This site poses a charge problem with a greasy edge. The target, probable chorismate pyruvate-lyase from a gammaproteobacterium, presents a helix and loop crowded with arginines. Beside them lies its N-terminal stretch, which mixes hydrophobic and aromatic residues with a few more positive charges. A binder has to answer all that positive charge and still give the greasy residues something to pack against. The starting point is a 63-residue minibinder with many acids. Every structure and every binding outcome below was computed, not measured, and any of them could be mistaken.

Target: MPSKDFDRYAPSVLEDDNAIATPATDWYRSFSAAALKNPTIHGPLSHWLTLEGSLTRALQLRCREHFHVDILQEGFARPTVEEAHTLGIPVRQNAWIREVCLNGDNTPWVLARTIIPLATLSGRGRRLRNLGRRPLGAYLFSNPQWQRGPFETGLCHRVNRHQPMAARRSRFFSGHHTLLVGEYFLPTLCP

Starting binder: MTLKGFIFDVEDYDPDDDRLFIYAKDENGDDWDLFFKKLSDGSLEFTKAYYNLELVNWEPEIL

Folding the sequences together gives this model.
Amino acid sequence: MPSKDFDRYAPSVLEDDNAIATPATDWYRSFSAAALKNPTIHGPLSHWLTLEGSLTRALQLRCREHFHVDILQEGFARPTVEEAHTLGIPVRQNAWIREVCLNGDNTPWVLARTIIPLATLSGRGRRLRNLGRRPLGAYLFSNPQWQRGPFETGLCHRVNRHQPMAARRSRFFSGHHTLLVGEYFLPTLCP
Amino acid sequence: MTLKGFIFDVEDYDPDDDRLFIYAKDENGDDWDLFFKKLSDGSLEFTKAYYNLELVNWEPEIL
């Protein structure tokens, strides 16, 4: 029997840590706009920054042995002010934030940061919190109601050579519901 | 396992981590998100619940 004899946890007592795994990033409306600021993204990284279709499938095809997902963090937290504005949600509103590392052949290739607003966690969207190690792309492409918006290109503020130098992100839409997916390309993807 | 007092709407099983997710409504029409882990013997261990998207200190009555 579902009893209402329960205590709510304080927001600060969330199951997962809130640390942001991805670097601070300046976002540009297009690859071309970002390339004017940092022309080095025209190299091999441009393939990934401009890739049409499923990034997950492209990474899987690149693998010699296997592709896998490591969950870095997942839970309710506040997006950055910039992310909240991009999604059109109140800056103080928690969202479900998922950060993962996409690995090919035991090598980290992509950091992915997904922001899922509370409104998107309605009905069938609630299962987005149970993705686990499954790639988000598999869920989104298996549900034709999800449409991907235009990509923005990010230039990352690296503090060491192991951090990504560039990223991309796009909003996805299903009716009035939206989510934001950011993909940060690690140096190991383009040695 | 039987969970009295819920009307299940959505379920999703993640075989990689043996996690089961259930979205359900209680008798008052409030929304619950229930998370379980599938143990090696096939039974389900309750892990956490959200009530109207807020994490709560609660456990189901298991028959």

In the starting model, binder acids such as Asp12, Asp14, Asp31 and Asp33 paired with target arginines between Arg126 and Arg134. Binder Trp32 and Trp58 covered target Pro2 and Phe6. This was the first baseline.

## Mutant 1: Lys4, Arg19 and Asn57

The mutations were Lys4 to Thr (loop), Arg19 to Tyr (strand 2) and Asn57 to Phe (loop). Together they were predicted to diminish binding, so the baseline stayed. Before the change, Lys4 and Asn57 held the target's Met1 and Asp7 through backbone-to-backbone hydrogen bonds, Asn57 also packed against Tyr9, and Arg19 made only slight contact around Asn130. The mutant's modelled placement was too uncertain to read new contacts from, and the three effects can't be separated.

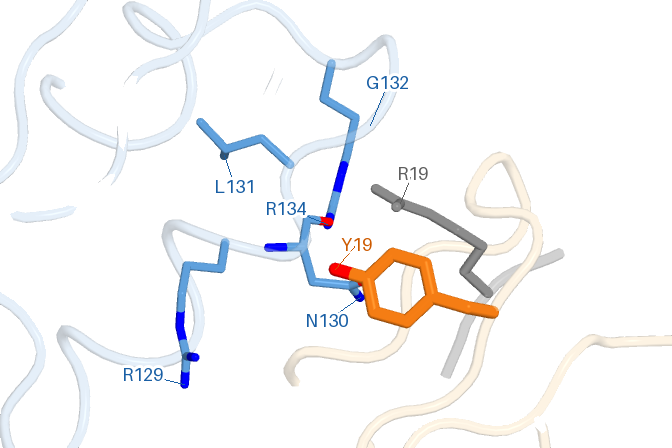
Arg19 to Tyr, with the old side chain in gray, the new one in orange and target residues including Arg129, Asn130 and Arg134 in blue, the mutant laid onto the earlier pose. Each close-up shows one of several predicted models, with close polar atoms joined by dashes; the description keeps to bonds found in a majority of the models.

## Mutant 2: Asp33

Asp33 to Glu, on strand 3, was expected to hurt binding, and the baseline was kept. Asp33 had formed salt bridges with target Arg126 and Arg129. Glu carries the same charge on a longer side chain, so charge alone can't explain the drop. The extra length may have fitted poorly, but the model gave no dependable pose to confirm it.

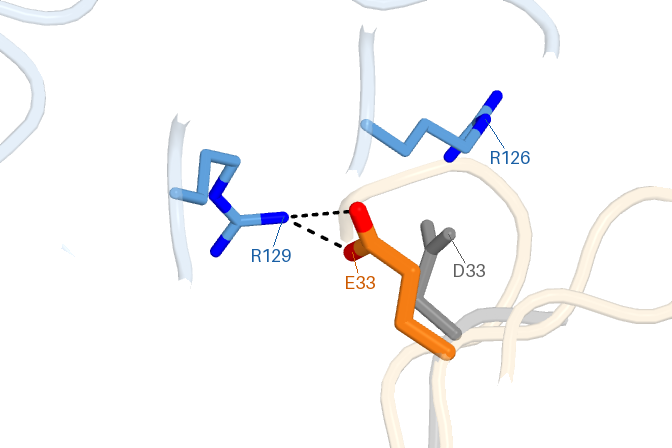
Asp33 to Glu, with target Arg126 and Arg129.

## Mutant 3: Glu11, Asp16 and Lys48

Here Glu11 to Asp (strand 1), Asp16 to Thr (loop) and Lys48 to Pro (strand 4) went in together. Predicted affinity fell, and the baseline didn't move. None of the three had done much at the interface: Glu11 grazed target Arg127, Asp16 grazed Arg134, and Lys48 sat at the margin near Glu15 and Trp96. With no reliable pose for the mutant, the contacts don't say which mutation did the damage.

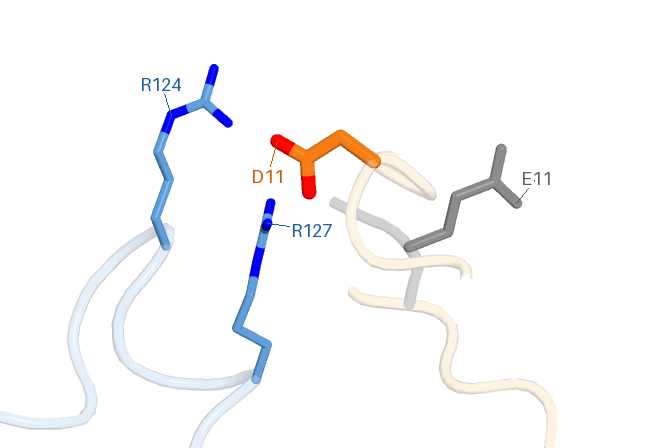
Glu11 to Asp, laid onto the earlier pose, with target Arg124 and Arg127.

## Mutant 4: Asp17

Asp17 to Glu, in a loop, left predicted binding about where it was, and the baseline was retained. Asp17 had packed against target Arg133 and formed a salt bridge with it. Glu17 kept the salt bridge but not the packing, while Asp33 and Phe35 lost their packing on Arg129. The preserved negative charge probably explains why so little changed.

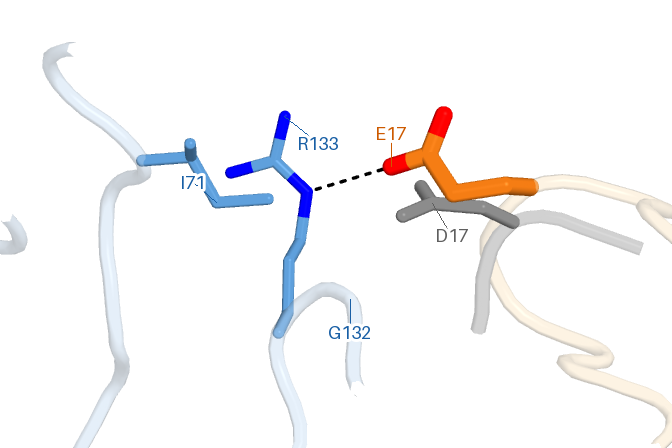
Asp17 to Glu, with target Ile71, Gly132 and Arg133.

## Mutant 5: Trp32

Trp32 to Tyr, on strand 3, was predicted to destabilize the complex, so it wasn't carried forward. Trp32 had lain against target Pro2 and Phe6. Tyr is still aromatic but smaller, and it probably covered that greasy pair less well. That remains a guess, because the mutant's pose wasn't trustworthy.

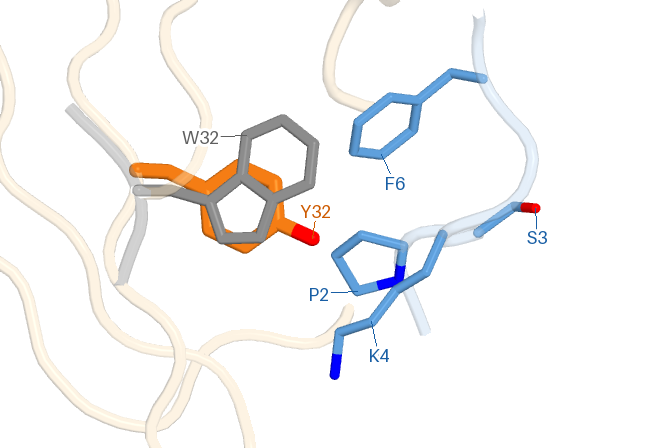
Trp32 to Tyr, with target Pro2, Ser3, Lys4 and Phe6.

## Mutant 6: Val10

Val10 to Asp, on strand 1, was predicted to boost binding by a wide margin, and it became the new baseline. Val10 had only packed against target Arg124. Asp10 kept that contact and added salt bridges with Arg124 and Arg127. Nearby, Asp9 gained a salt bridge with Arg126, while Asp12 lost its hydrogen bonds to Asn130. The likely reason is simple: a neutral side chain among arginines gave way to a negative one.

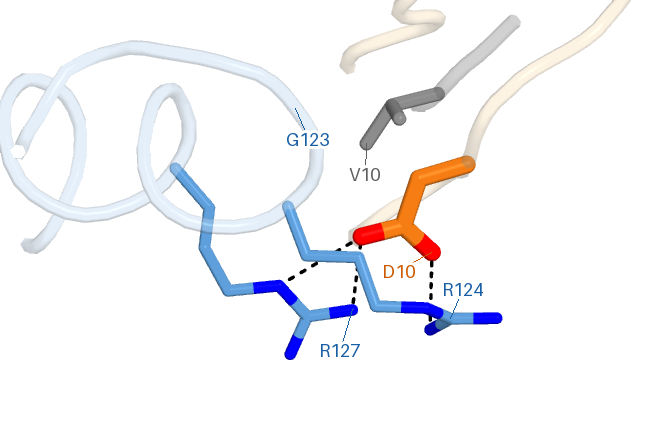
Val10 to Asp, with target Gly123, Arg124 and Arg127.

## Mutant 7: Leu55

Leu55 to Pro, in a loop near the end of the chain, made no real difference to predicted affinity, and the baseline stood. In the current model Leu55 had no steady contact with the target, and Pro55 had none either. The whole pose shifted somewhat, but with nothing local gained or lost, a flat result is unsurprising.

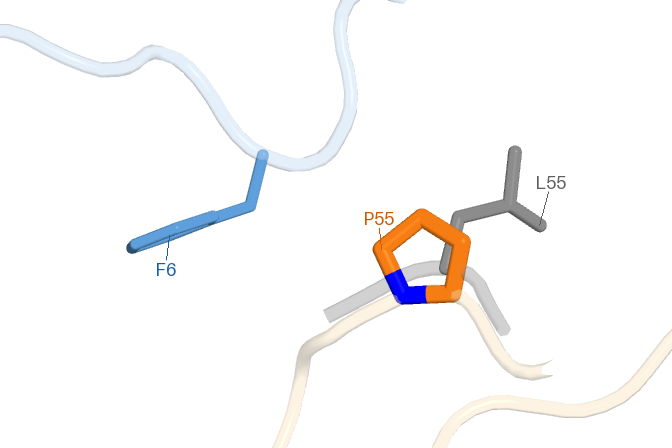
Leu55 to Pro, with target Phe6.

## Mutant 8: Asp31

Asp31 to Gln, on strand 3, was expected to hurt binding badly, and it was dropped. Asp31 had packed against target Arg126 and formed a salt bridge with it. Gln is similar in shape to an acid but uncharged, so losing that charge pairing may be part of the cost. No confident model of the mutant exists to show what replaced it.

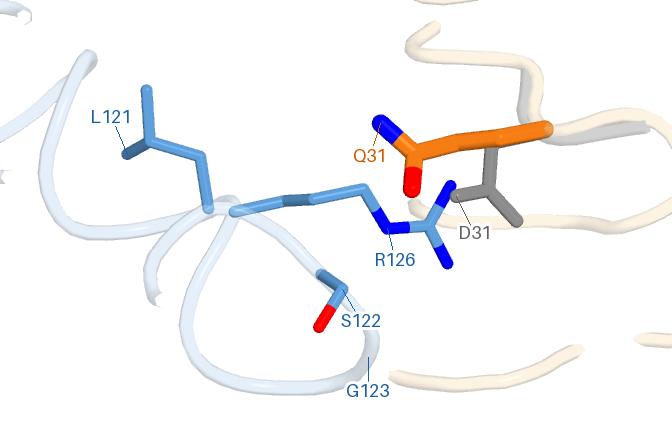
Asp31 to Gln, laid onto the earlier pose, with target Leu121, Ser122, Gly123 and Arg126.

## Mutant 9: Phe21

Phe21 to Leu, on strand 2, was predicted to diminish binding, leaving the baseline in place. Both side chains packed against target Asn130, so the direct contact survived. The changes were around it. Asp9 lost its salt bridge with Arg126, and Glu11 lost a backbone hydrogen bond to Arg127. Asp16 did gain a salt bridge with Arg133, but binder Arg19 now sat near Arg134, positive against positive. The smaller, non-aromatic Leu may have supported the surrounding arrangement less well.

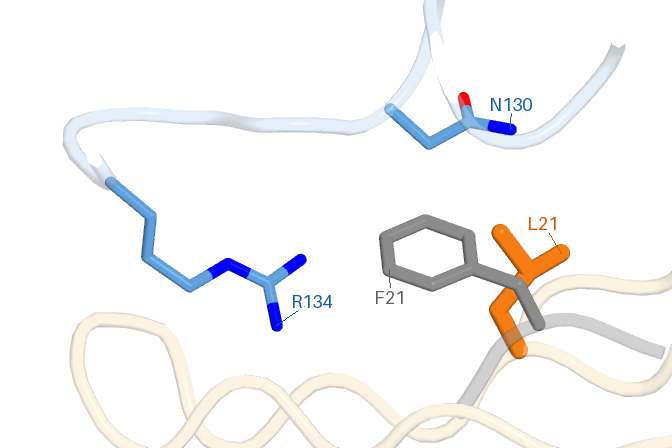
Phe21 to Leu, with target Asn130 and Arg134.

## Mutant 10: Asp33

With Asp33 to Tyr, predicted affinity fell, and the baseline was unchanged. Asp33 had again been bridging target Arg126 and Arg129. Tyr33 instead packed against Phe76, Trp96, Leu121 and Arg129 in a shifted pose. Asp10 picked up a salt bridge with Arg129 but gave up the one with Arg124, and Asp9 lost its hold on Arg126. The new aromatic contacts apparently didn't repay the lost charge pairing.

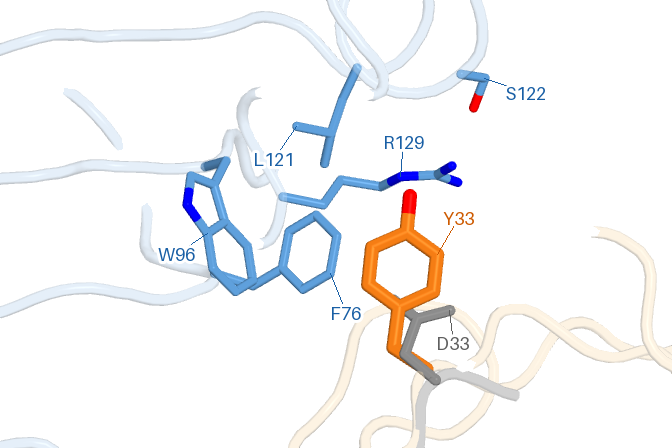
Asp33 to Tyr, the old binder laid onto the new pose, with target Phe76, Trp96, Leu121, Ser122 and Arg129.

## Mutant 11: Asp14

Asp14 to Asn, on strand 1, came out level with the baseline, which therefore stayed. Asp14 had formed a salt bridge with target Arg134. Asn14 lost it but still packed there, and its side chain hydrogen-bonded to the backbone of Asn130 and Leu131. Asp12 regained its hydrogen bonds to Asn130, while Asp9 lost its salt bridge with Arg126. The new polar contacts seem to have roughly offset the missing charge.

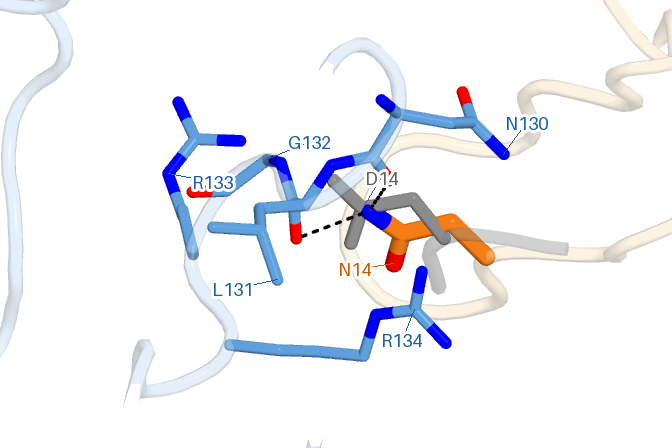
Asp14 to Asn, the old binder laid onto the new pose, with target Asn130, Leu131, Gly132, Arg133 and Arg134.

## Mutant 12: Phe35

Phe35 to Gln, on strand 3, was expected to help binding clearly, and it was adopted as the baseline. Phe35 had packed against target Asn130, whereas Gln35 hydrogen-bonded to it. Asp33 also switched, trading its salt bridges with Arg126 and Arg129 for a hydrogen bond to Asn130. A polar side chain is probably the better partner for a polar Asn, though the lost salt bridges show that the gain had a price.

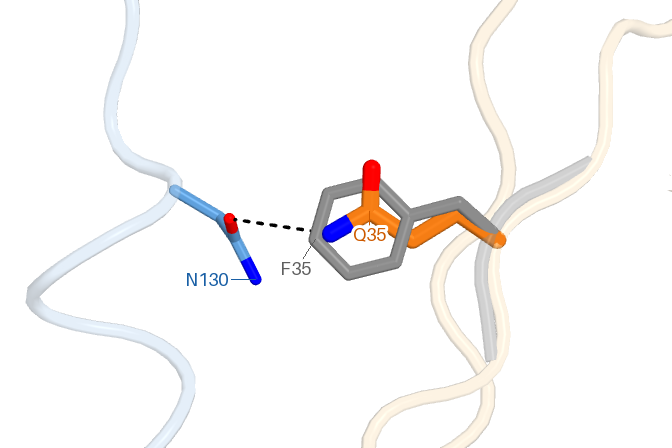
Phe35 to Gln, the old binder laid onto the new pose, with target Asn130.

## Mutant 13: Asp16, Asp31 and Glu54

This mutant combined Asp16 to Asn (loop), Asp31 to Gln (strand 3) and Glu54 to Tyr (loop). The set was predicted to stabilize the complex, a plain gain, and became the baseline. Gln31 lost the salt bridge with target Arg126 but hydrogen-bonded to it, kept a hydrogen bond to the backbone of Gly123 and packed against Ser122. Tyr54 swapped a glancing touch for packing on Pro11, and Asn16 stayed peripheral. Asp31 to Gln had looked very poor alone in mutant 8, before Phe35 became Gln, so its effect may depend on its surroundings. The credit can't be divided.

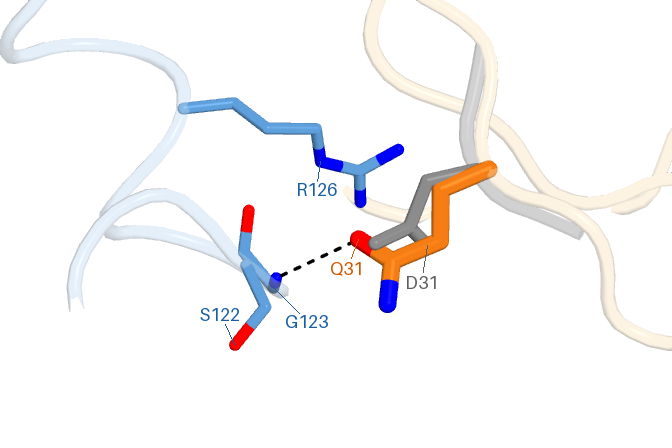
Asp31 to Gln, with target Ser122, Gly123 and Arg126.

## Mutant 14: Asp12, Phe21 and Leu55

Asp12 to His (strand 1), Phe21 to Asp (strand 2) and Leu55 to Lys (loop) were tried together. Predicted affinity dropped sharply, and the baseline held. Asp12 had formed salt bridges with target Arg127 and Arg134, Phe21 had packed against Asn130, and Leu55 had packed on Tyr9. Losing an acid and adding a Lys beside so many positive charges could plausibly hurt, but the mutant had no dependable pose and the three weren't tested apart.

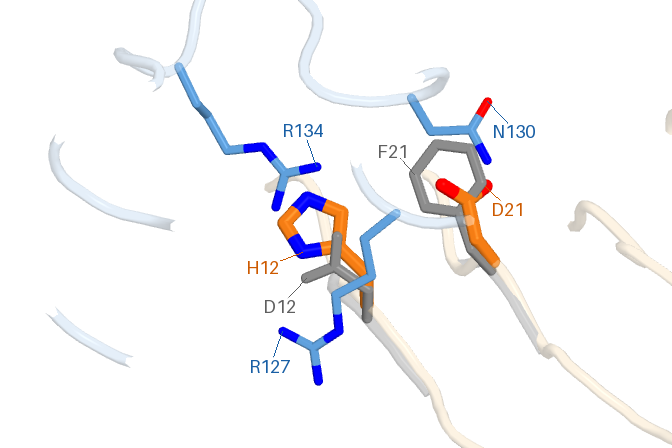
Asp12 to His and Phe21 to Asp, laid onto the earlier pose, with target Arg127, Asn130 and Arg134.

## Mutant 15: Trp32

Trp32 to Glu was predicted to destabilize the complex severely, so the baseline remained. Trp32 had covered target Pro2 and Phe6, and its backbone hydrogen-bonded to Arg126. Glu offers charge where a large aromatic surface had been packing, a likely poor match for that greasy pair. The modelled pose was again too uncertain to show more.

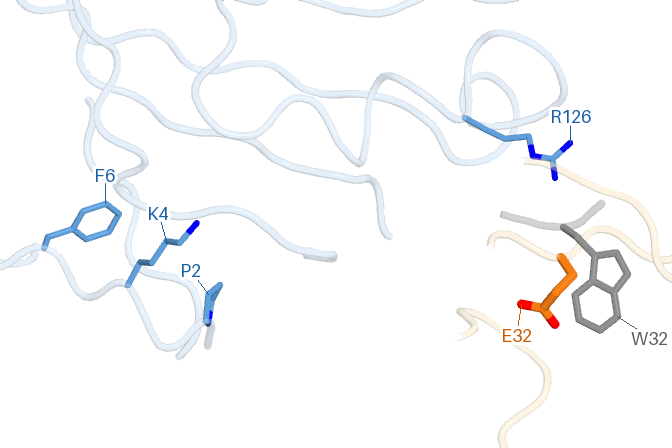
Trp32 to Glu, with target Pro2, Lys4, Phe6 and Arg126.

## Mutant 16: Glu11

Glu11 to Asp, this time alone, was expected to hurt binding greatly, and it was not kept. The backbone hydrogen bond from position 11 to target Arg127 survived. Elsewhere, Asp33 and Gln35 lost their hydrogen bonds to Asn130, and Trp32 lost its backbone bond to Arg126. Asp33 did gain a salt bridge with Arg126. Charge was unchanged and the side chain only shortened, so the contacts don't fully explain so large a fall.

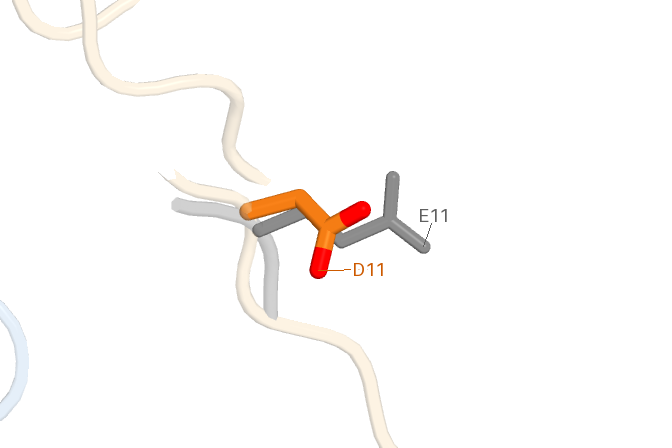
Glu11 to Asp, with no target residue close enough to be drawn.

## Mutant 17: Phe6, Asn28 and Gln31

The mutations were Phe6 to Met (loop), Asn28 to Asp (loop) and Gln31 to Thr (strand 3). As a set they were predicted to diminish binding, and the baseline stayed. Met6 lost Phe6's packing on target Pro2. Asp28 gave up packing on Met1 for a salt bridge with Lys4. Thr31 still packed on Arg126 but lost the hydrogen bonds to Arg126 and Gly123, which fits its shorter side chain. Which loss mattered most is unknown.

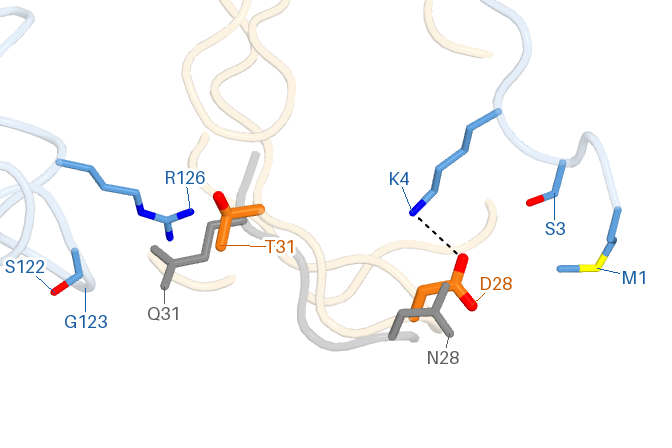
Gln31 to Thr and Asn28 to Asp, with target residues including Met1, Lys4, Ser122, Gly123 and Arg126.

## What this target wants

The best design overall was mutant 13, carrying Val10 to Asp, Asp16 to Asn, Asp31 to Gln, Phe35 to Gln and Glu54 to Tyr. It was predicted to bind far better than the starting binder.

Final binder: MTLKGFIFDDEDYDPNDDRLFIYAKDENGDQWDLQFKKLSDGSLEFTKAYYNLYLVNWEPEIL

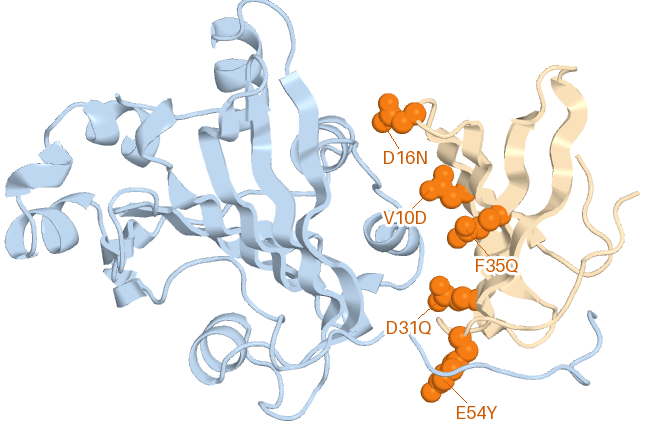
The whole final complex, target in pale blue and binder in pale orange, with the side chains that differ from the start as orange spheres.

The predictions favor acids on strand 1 facing the arginines. Asp10 has the clearest support, since that mutation was tested alone. Asp9, Asp12 and Asp14 also form salt bridges in the final model, though Asn was tolerated at 14 and Asp12 was changed only in a group. Glu11 is best left alone, even though its contacts don't say why.

On strand 3, the predictions favor a large aromatic at 32 over target Pro2 and Phe6, as both Tyr and Glu did worse. They favor Asp at 33, where neither Glu nor Tyr matched it, and Gln at 35, beside Asn130. Gln31 looks useful only in the later background, and that lesson rests on combined mutations.

At the edges, Phe21 is worth keeping, since Leu was worse. Tyr54 packs on Pro11 and Phe6 on Pro2, but neither was tested alone. The things to avoid are shrinking or charging position 32, and assuming that any acid will do: swapping Asp and Glu was harmless at 17 but costly at 11 and 33.